The target is a carrier domain-containing protein from Streptomyces.

Target sequence: MSSSAARGSGSDVDRIVTGHWRDTLQLDDDYEDYTFYELGGTSLTAAQLVLTLGRELGCRISVQAVADNPTLRQFRAHVLSIAAQAGA

Starting nanobody, numbered sequentially rather than by an antibody scheme: QVQLQESGGGLVQAGGSLRLSCAVSGSSVSTLIMDWYRQAPGKQRELVASLFLGGGTRYADSVKGRFTITRDNAKNTVYLQMNSLKPEDTAVYYCHALNVLRVPPGVSREYWGQGTQVTVSS

Structure prediction before any mutation:
Amino acid sequence: MSSSAARGSGSDVDRIVTGHWRDTLQLDDDYEDYTFYELGGTSLTAAQLVLTLGRELGCRISVQAVADNPTLRQFRAHVLSIAAQAGA
Amino acid sequence: QVQLQESGGGLVQAGGSLRLSCAVSGSSVSTLIMDWYRQAPGKQRELVASLFLGGGTRYADSVKGRFTITRDNAKNTVYLQMNSLKPEDTAVYYCHALNVLRVPPGVSREYWGQGTQVTVSS
Repeated sequence: MSSSAARGSGSDVDRIVTGHWRDTLQLDDDYEDYTFYELGGTSLTAAQLVLTLGRELGCRISVQAVADNPTLRQFRAHVLSIAAQAGA
Repeated sequence: QVQLQESGGGLVQAGGSLRLSCAVSGSSVSTLIMDWYRQAPGKQRELVASLFLGGGTRYADSVKGRFTITRDNAKNTVYLQMNSLKPEDTAVYYCHALNVLRVPPGVSREYWGQGTQVTVSS
């Protein structure tokens, strides 16, 4: 598959996003319905999260993605969409 | 262990105000998501207000604009200022805390106070 180095499978993307979200916020669970900022996130940690994810997933993710998709459920779906477009 | 102690409940006329307090011991209030719930007779307990780790708040539609949740970190206390009270606000009000952060095994993450009665007469 050409250009596949820039994308992972849907289940891999979900796992990677969830893992970095939880690690960034130091969470013991997903808490999918709370926002990043409600869970103690800041602009700095949001920037660290999207930078880490962009490097690992091989796609550009702006810090605005966290502001526009502030829960894990929303953010994970958005990142999956970005990663799928990058792999297409 | 985290303990929560509510105070400030009582009897008040419709249109009046009350301020509930929740004193927290055993942890810093700033590391917990703090909530107020209420339970009226014959009803399920309902979320009234939340104060999140970043300082943001959420309110039930039935209290929005009338109730305000705040925190005083120096006193390790959360408050619920209740204005323009209505008879339908009559309930036992409970302070609630949630620790979303990683903790050692066996440490509880969820804590409830004993409740304080608020009665609003018309």

All structures and outcomes here are computed predictions, not measurements.

## Design 1: position 52

The first mutation is F to N at position 52, in the binder's CDR2 loop. Of the two, the starting nanobody is by far the better predicted binder. Its F52 ring rests against the target's Y34 and E38, whereas the variant cannot be placed reliably on the target. Asparagine is short and polar, and probably cannot cover that surface. The starting nanobody remains the current lead.

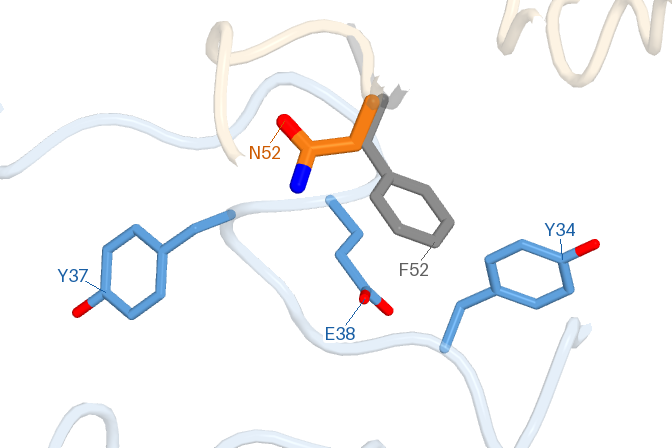
F to N at position 52 near target Y34, Y37 and E38, with the old side chain gray, the new one orange and target residues blue. The close-ups each come from a single predicted structure, whose polar contacts are dashed; the text follows the consensus of the predictions, so the two can differ.

## Design 2: position 52

Carrying F to R at position 52, the nanobody is predicted to bind better than the current lead. Arginine keeps the packing against target Y34 and E38 and adds a salt bridge to E38. Its long side chain plausibly does the ring's job, and the charge may help, though one comparison cannot show that it is needed. This design becomes the current lead.

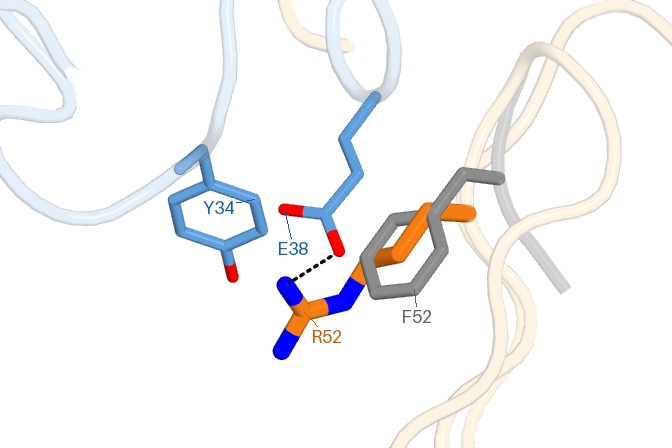
F to R at position 52, with target Y34 and E38.

## Design 3: position 102

The variant with R to W at position 102, in CDR3, is modelled to bind far less tightly than the current lead. R102 forms a salt bridge with target D23, lies along Q26, L27 and D28, and hydrogen-bonds to the backbones of Q26 and L27, despite the like charge of target R22 nearby. Tryptophan yields no dependable binding arrangement, perhaps because a rigid, neutral ring cannot reproduce this network.

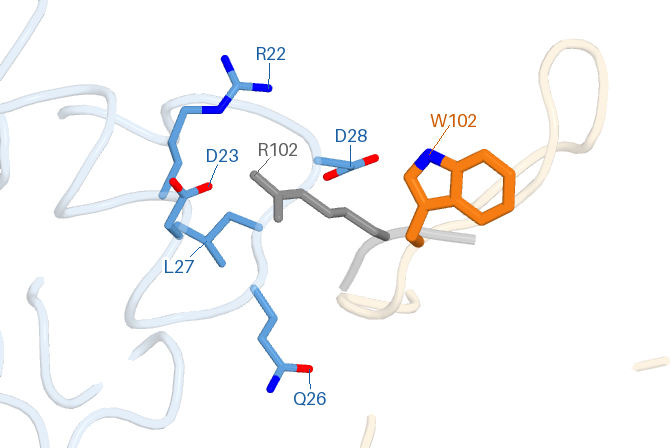
R to W at position 102, laid onto the earlier pose, with target R22, D23, Q26, L27 and D28.

## Design 4: positions 98 and 100

With L to E at position 98 and V to T at position 100, predicted affinity sinks far below the current lead's. In CDR3, L98 only grazes target Y31 and Y34, while V100 nestles against target L27, Y31 and L39 and shares a backbone hydrogen bond with D28. The variant's placement is uncertain. Both mutations bring polar groups toward a hydrophobic surface, so either could be responsible.

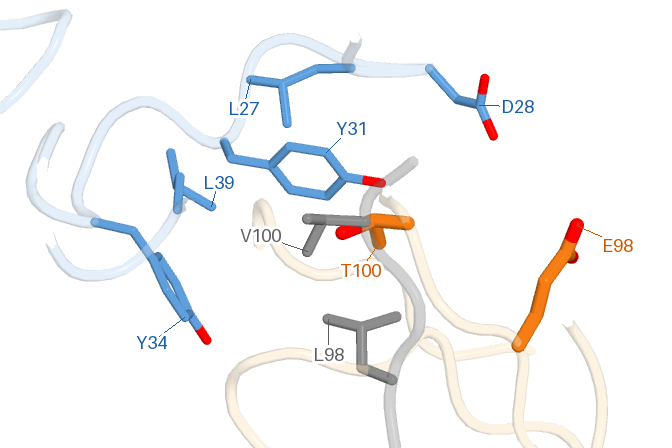
V to T at position 100 and L to E at position 98, with target L27, D28, Y31, Y34 and L39.

## Design 5: positions 54 and 58

This design combines G to Y at position 54 with R to S at position 58, both in CDR2. The current lead is much the better predicted binder of the two. Its G54 brushes target Y37, and its R58 makes a salt bridge with target E38. No convincing complex emerges for the variant. Serine cannot supply that bridge, and tyrosine may crowd a spot suited to glycine, but the effects cannot be separated.

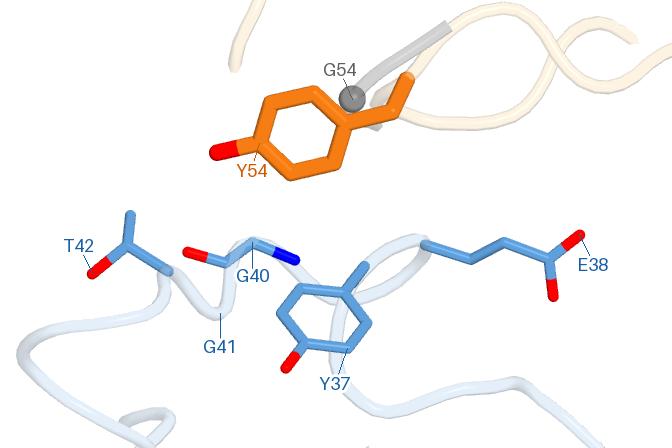
G to Y at position 54, with target Y37, E38, G40, G41 and T42.

## Design 6: position 100

Carrying V to M at position 100, the nanobody is expected to bind far worse than the current lead. Valine fits against target L27, Y31 and L39, while methionine leaves the binder without a well-defined pose. Both are hydrophobic, so shape is the likelier issue: a long, flexible chain may not fit where a short, branched one does.

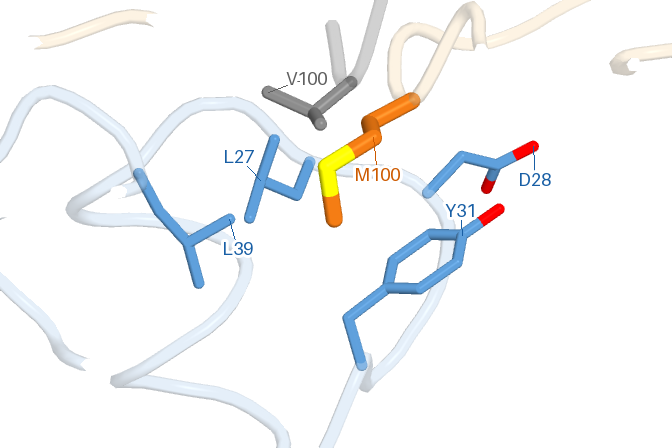
V to M at position 100, with target L27, D28, Y31 and L39.

## Design 7: positions 54 and 58

The variant with G to V at position 54 and R to L at position 58 is computed to bind far less tightly than the current lead. It also docks differently. V54 meets target Y31, Y34 and L39, where glycine only skimmed Y37, and position 58 trades its salt bridge with target E38 for packing against Q26. The new contacts belong to another pose, so they should not be read as additions to the old interface.

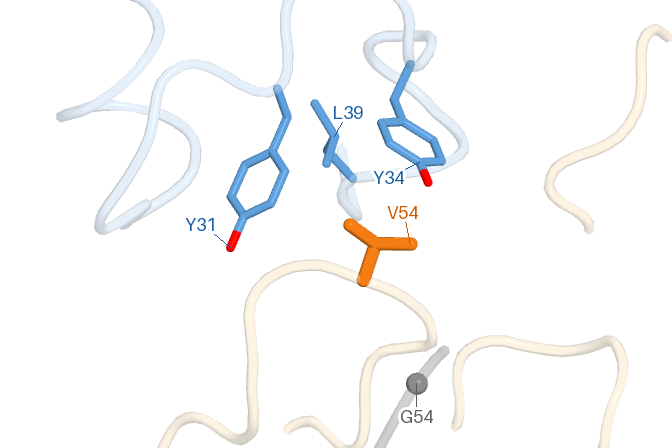
G to V at position 54, with the old binder laid onto the new pose, beside target Y31, Y34 and L39.

## Design 8: position 52

With R to V at position 52, predicted affinity falls far below the current lead's. Valine still touches target Y34 and E38 but loses the salt bridge, and a new hydrogen bond from binder R58 to the backbone of target D33 does not compensate. Since asparagine also fares badly here, short side chains may simply cover too little of this surface.

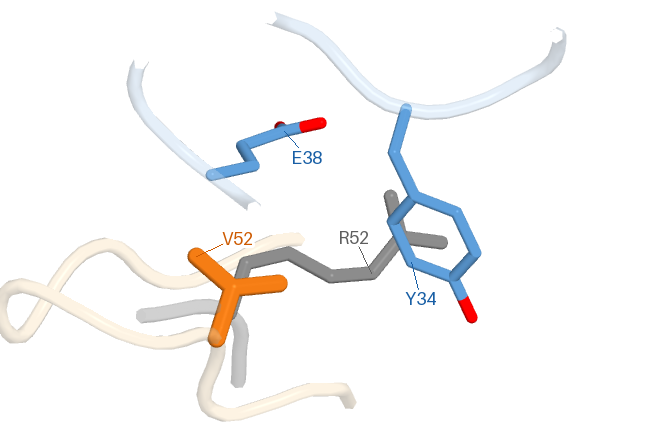
R to V at position 52, with target Y34 and E38.

## Design 9: positions 33 and 100

Here the mutations are I to V at position 33, in CDR1, and V to I at position 100. Between variant and current lead, the prediction strongly favors the lead. Position 33 still rests on target Y34, and position 100 keeps its packing on target L27, Y31 and L39 and its backbone bond to D28. The contacts do not explain the loss.

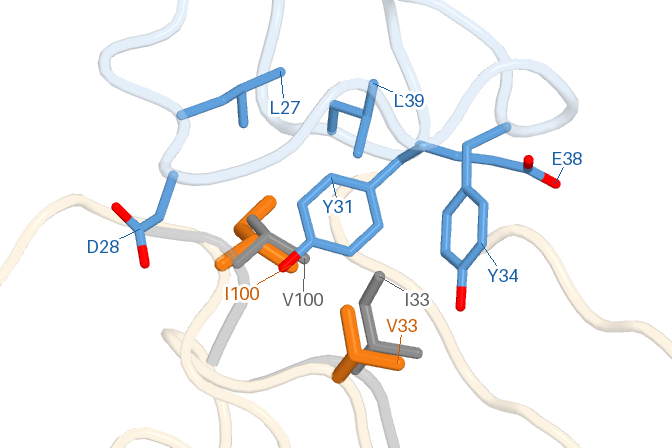
V to I at position 100 and I to V at position 33, with target L27, D28, Y31, Y34, E38 and L39.

## Design 10: positions 100 and 101

Carrying V to I at position 100 and L to I at position 101, the nanobody is predicted to bind far worse than the current lead. In the lead, V100 sits on the target's hydrophobic patch and L101 leans on target Q26; the variant finds no reliable pose. Isoleucine at 100 is shared with the previous design, which makes it a suspect, but neither design isolates it.

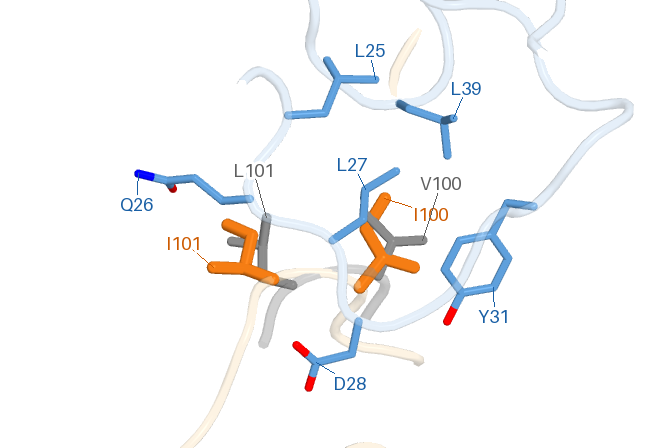
V to I at position 100 and L to I at position 101, with target L25, Q26, L27, D28, Y31 and L39.

## Design 11: position 103

The variant with V to R at position 103, in CDR3, is modelled to bind more tightly than the current lead. Valine has no consistent target contact, whereas arginine lies against target D28 and forms a salt bridge with it. Binder R109 stops packing on D28 but keeps its bridge there, and gains a bridge to target D29 plus packing and a hydrogen bond with Y31. Extra positive charge appears to suit this acidic loop. This design becomes the current lead, carrying R52 and R103.

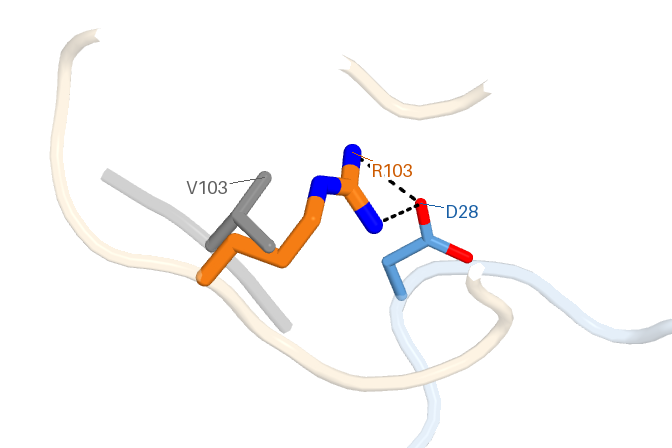
V to R at position 103, with target D28.

## Design 12: positions 32 and 101

With L to Y at position 32 and L to F at position 101, predicted affinity rises above the current lead's. Position 32, in CDR1, makes no lasting target contact before or after. Position 101 shifts from target Q26 to L27, a more natural partner for a hydrophobic ring. That suggests an explanation, though an indirect effect of Y32 cannot be excluded. Both mutations join the current lead.

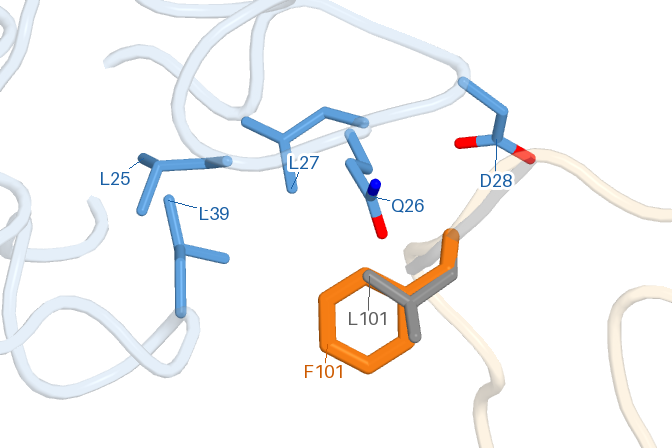
L to F at position 101, with target L25, Q26, L27, D28 and L39.

## Design 13: position 101

The mutation is F to W at position 101, and of the two designs the current lead is the better predicted binder. Phenylalanine sits against target L27, while tryptophan makes only glancing contact with target L25, Q26, D28 and L39. The larger ring probably cannot settle into the same place.

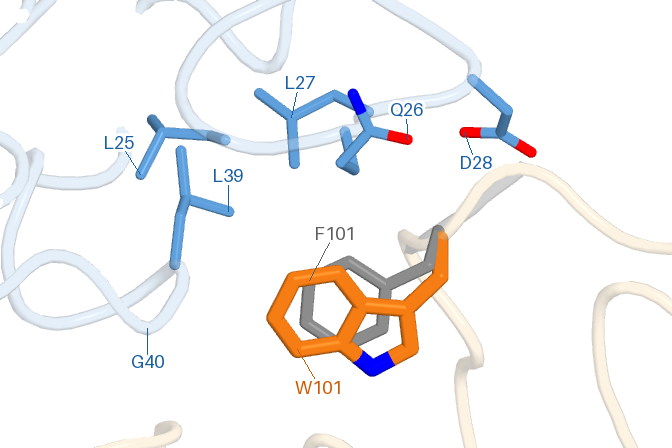
F to W at position 101, with target L25, Q26, L27, D28, L39 and G40.

## Design 14: position 53

Carrying L to A at position 53, in CDR2, the nanobody is expected to bind far worse than the current lead. The backbone hydrogen bond to target E38 survives, and binder G54 adds another, but leucine's packing against target L39 and G40 disappears. Backbone bonds apparently cannot replace the surface that this side chain buries.

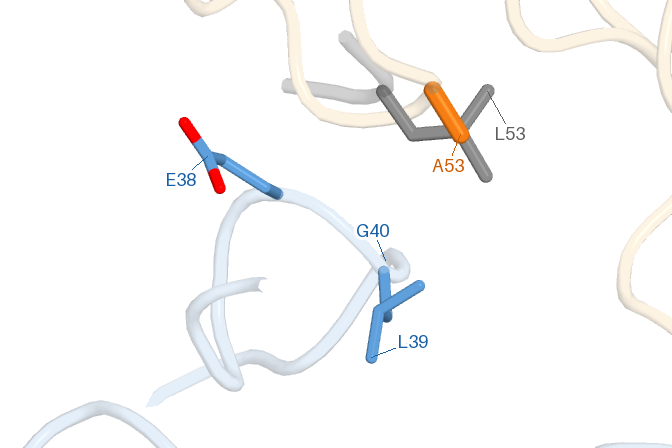
L to A at position 53, with target E38, L39 and G40.

## Design 15: position 52

The variant with R to F at position 52, which restores the starting residue, is computed to bind about as tightly as the current lead. Packing on target Y34 and E38 remains, without the salt bridge. Arginine's earlier advantage does not reappear in this changed background, and the contacts do not say why. The lead keeps R52.

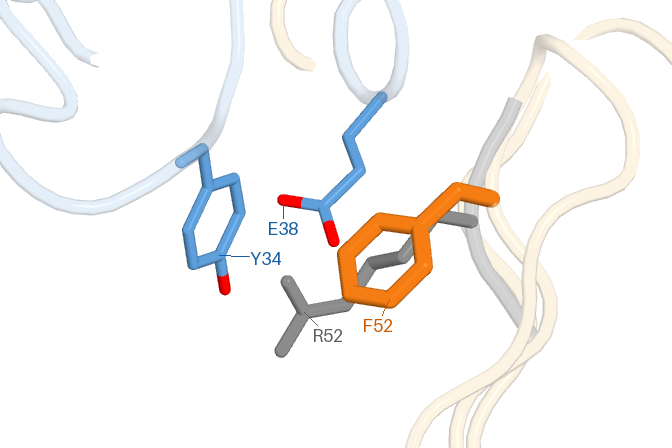
R to F at position 52, with target Y34 and E38.

## Design 16: position 101

With F to P at position 101, predicted affinity drops far below the current lead's. The ring that rests on target L27 is gone, and the complex cannot be modelled with confidence. Proline also restricts the backbone, which may disturb the hydrogen bonds that neighboring V100 and R102 make to target D28 and Q26.

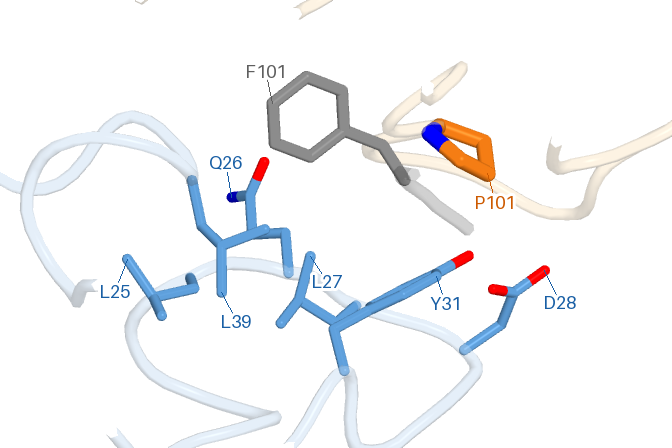
F to P at position 101, with target L25, Q26, L27, D28, Y31 and L39.

## Design 17: position 52

This design has R to K at position 52, and neither it nor the current lead is clearly the better predicted binder. Lysine lies against target Y34 and E38 as arginine does, but forms no salt bridge. As with phenylalanine, adequate reach seems to matter more than charge pairing. R52 stays.

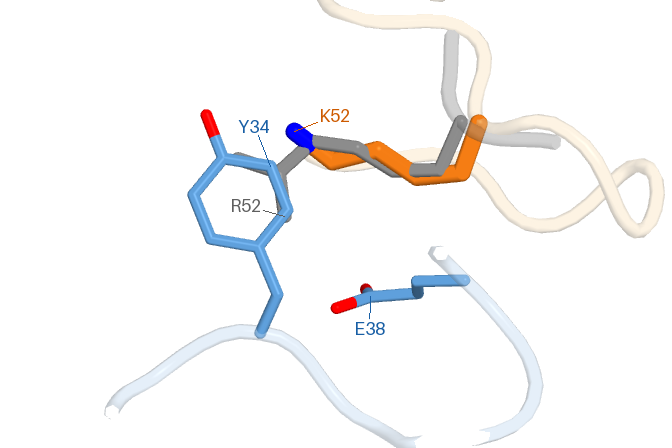
R to K at position 52, with target Y34 and E38.

## Design 18: positions 102 and 103

Carrying R to S at position 102 and R to K at position 103, the nanobody is predicted to bind worse than the current lead. S102 retains the hydrogen bonds to the backbones of target Q26 and L27, but loses the bridge to D23 and the packing along Q26, L27 and D28. K103 preserves the bridge to target D28. Position 102 is therefore the likelier cause, although it is not changed alone.

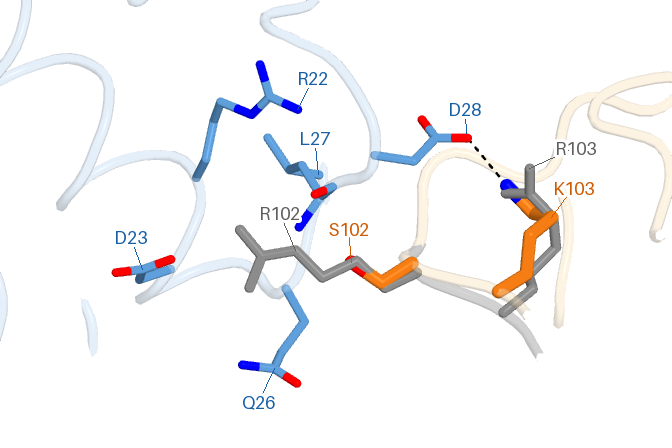
R to S at position 102 and R to K at position 103, with target R22, D23, Q26, L27 and D28.

## Design 19: position 52

The variant with R to W at position 52 is modelled to bind far less tightly than the current lead. Tryptophan still contacts target Y34 and E38 but lacks the salt bridge. Phenylalanine and lysine lose that bridge without an evident penalty, so the bulk or shape of the double ring is the more plausible problem.

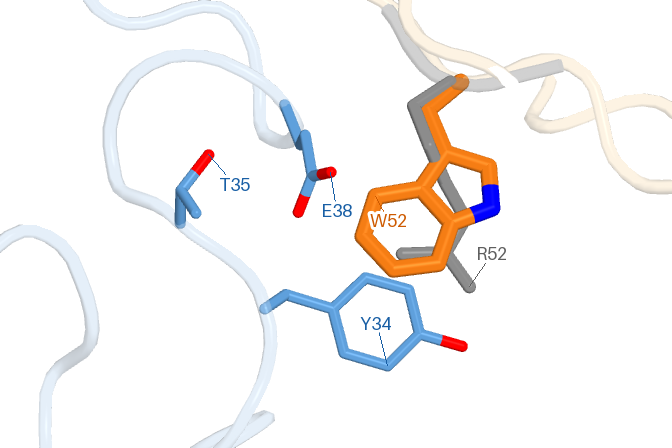
R to W at position 52, with target Y34, T35 and E38.

## What this target wants

The best overall is design 12, with a confidently modelled interface and far better predicted binding than the start. It carries L to Y at position 32, F to R at position 52, L to F at position 101 and V to R at position 103.

Final sequence: QVQLQESGGGLVQAGGSLRLSCAVSGSSVSTYIMDWYRQAPGKQRELVASLRLGGGTRYADSVKGRFTITRDNAKNTVYLQMNSLKPEDTAVYYCHALNVFRRPPGVSREYWGQGTQVTVSS

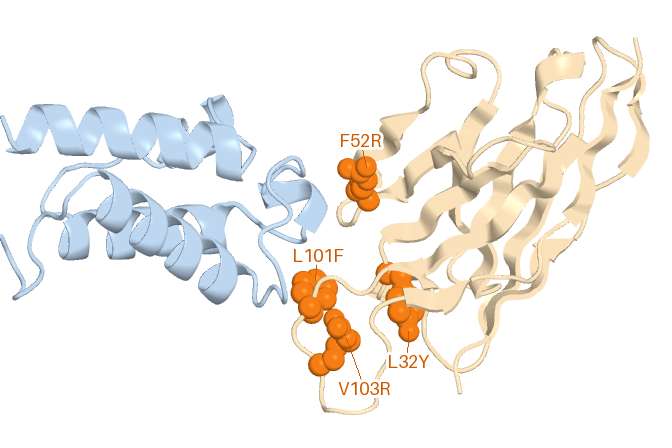
The whole final complex, with the target pale blue, the binder pale orange and side chains that differ from the start as orange spheres.

In CDR3, the predictions favor closely fitted hydrophobic residues followed by positive charge. Compact V100 sits on target L27, Y31 and L39, with F101 also on L27. Binder R102 reaches target D23, while R103 pairs with target D28 and R109 with both D28 and D29.

Around target Y34 and E38, they favor a long or single-ring side chain at binder position 52, where R, K and F perform alike in the final background. They also favor leucine at 53 to cover target L39 and G40. Keeping binder I33, G54, R58 and L98 is prudent, although the evidence comes only from paired mutations.

The predictions argue against N, V or W at 52, alanine at 53, methionine at 100, W or P at 101, and giving up arginine at 102. Even conservative replacements for V100 deserve caution, since every design that changes it is predicted to bind far worse.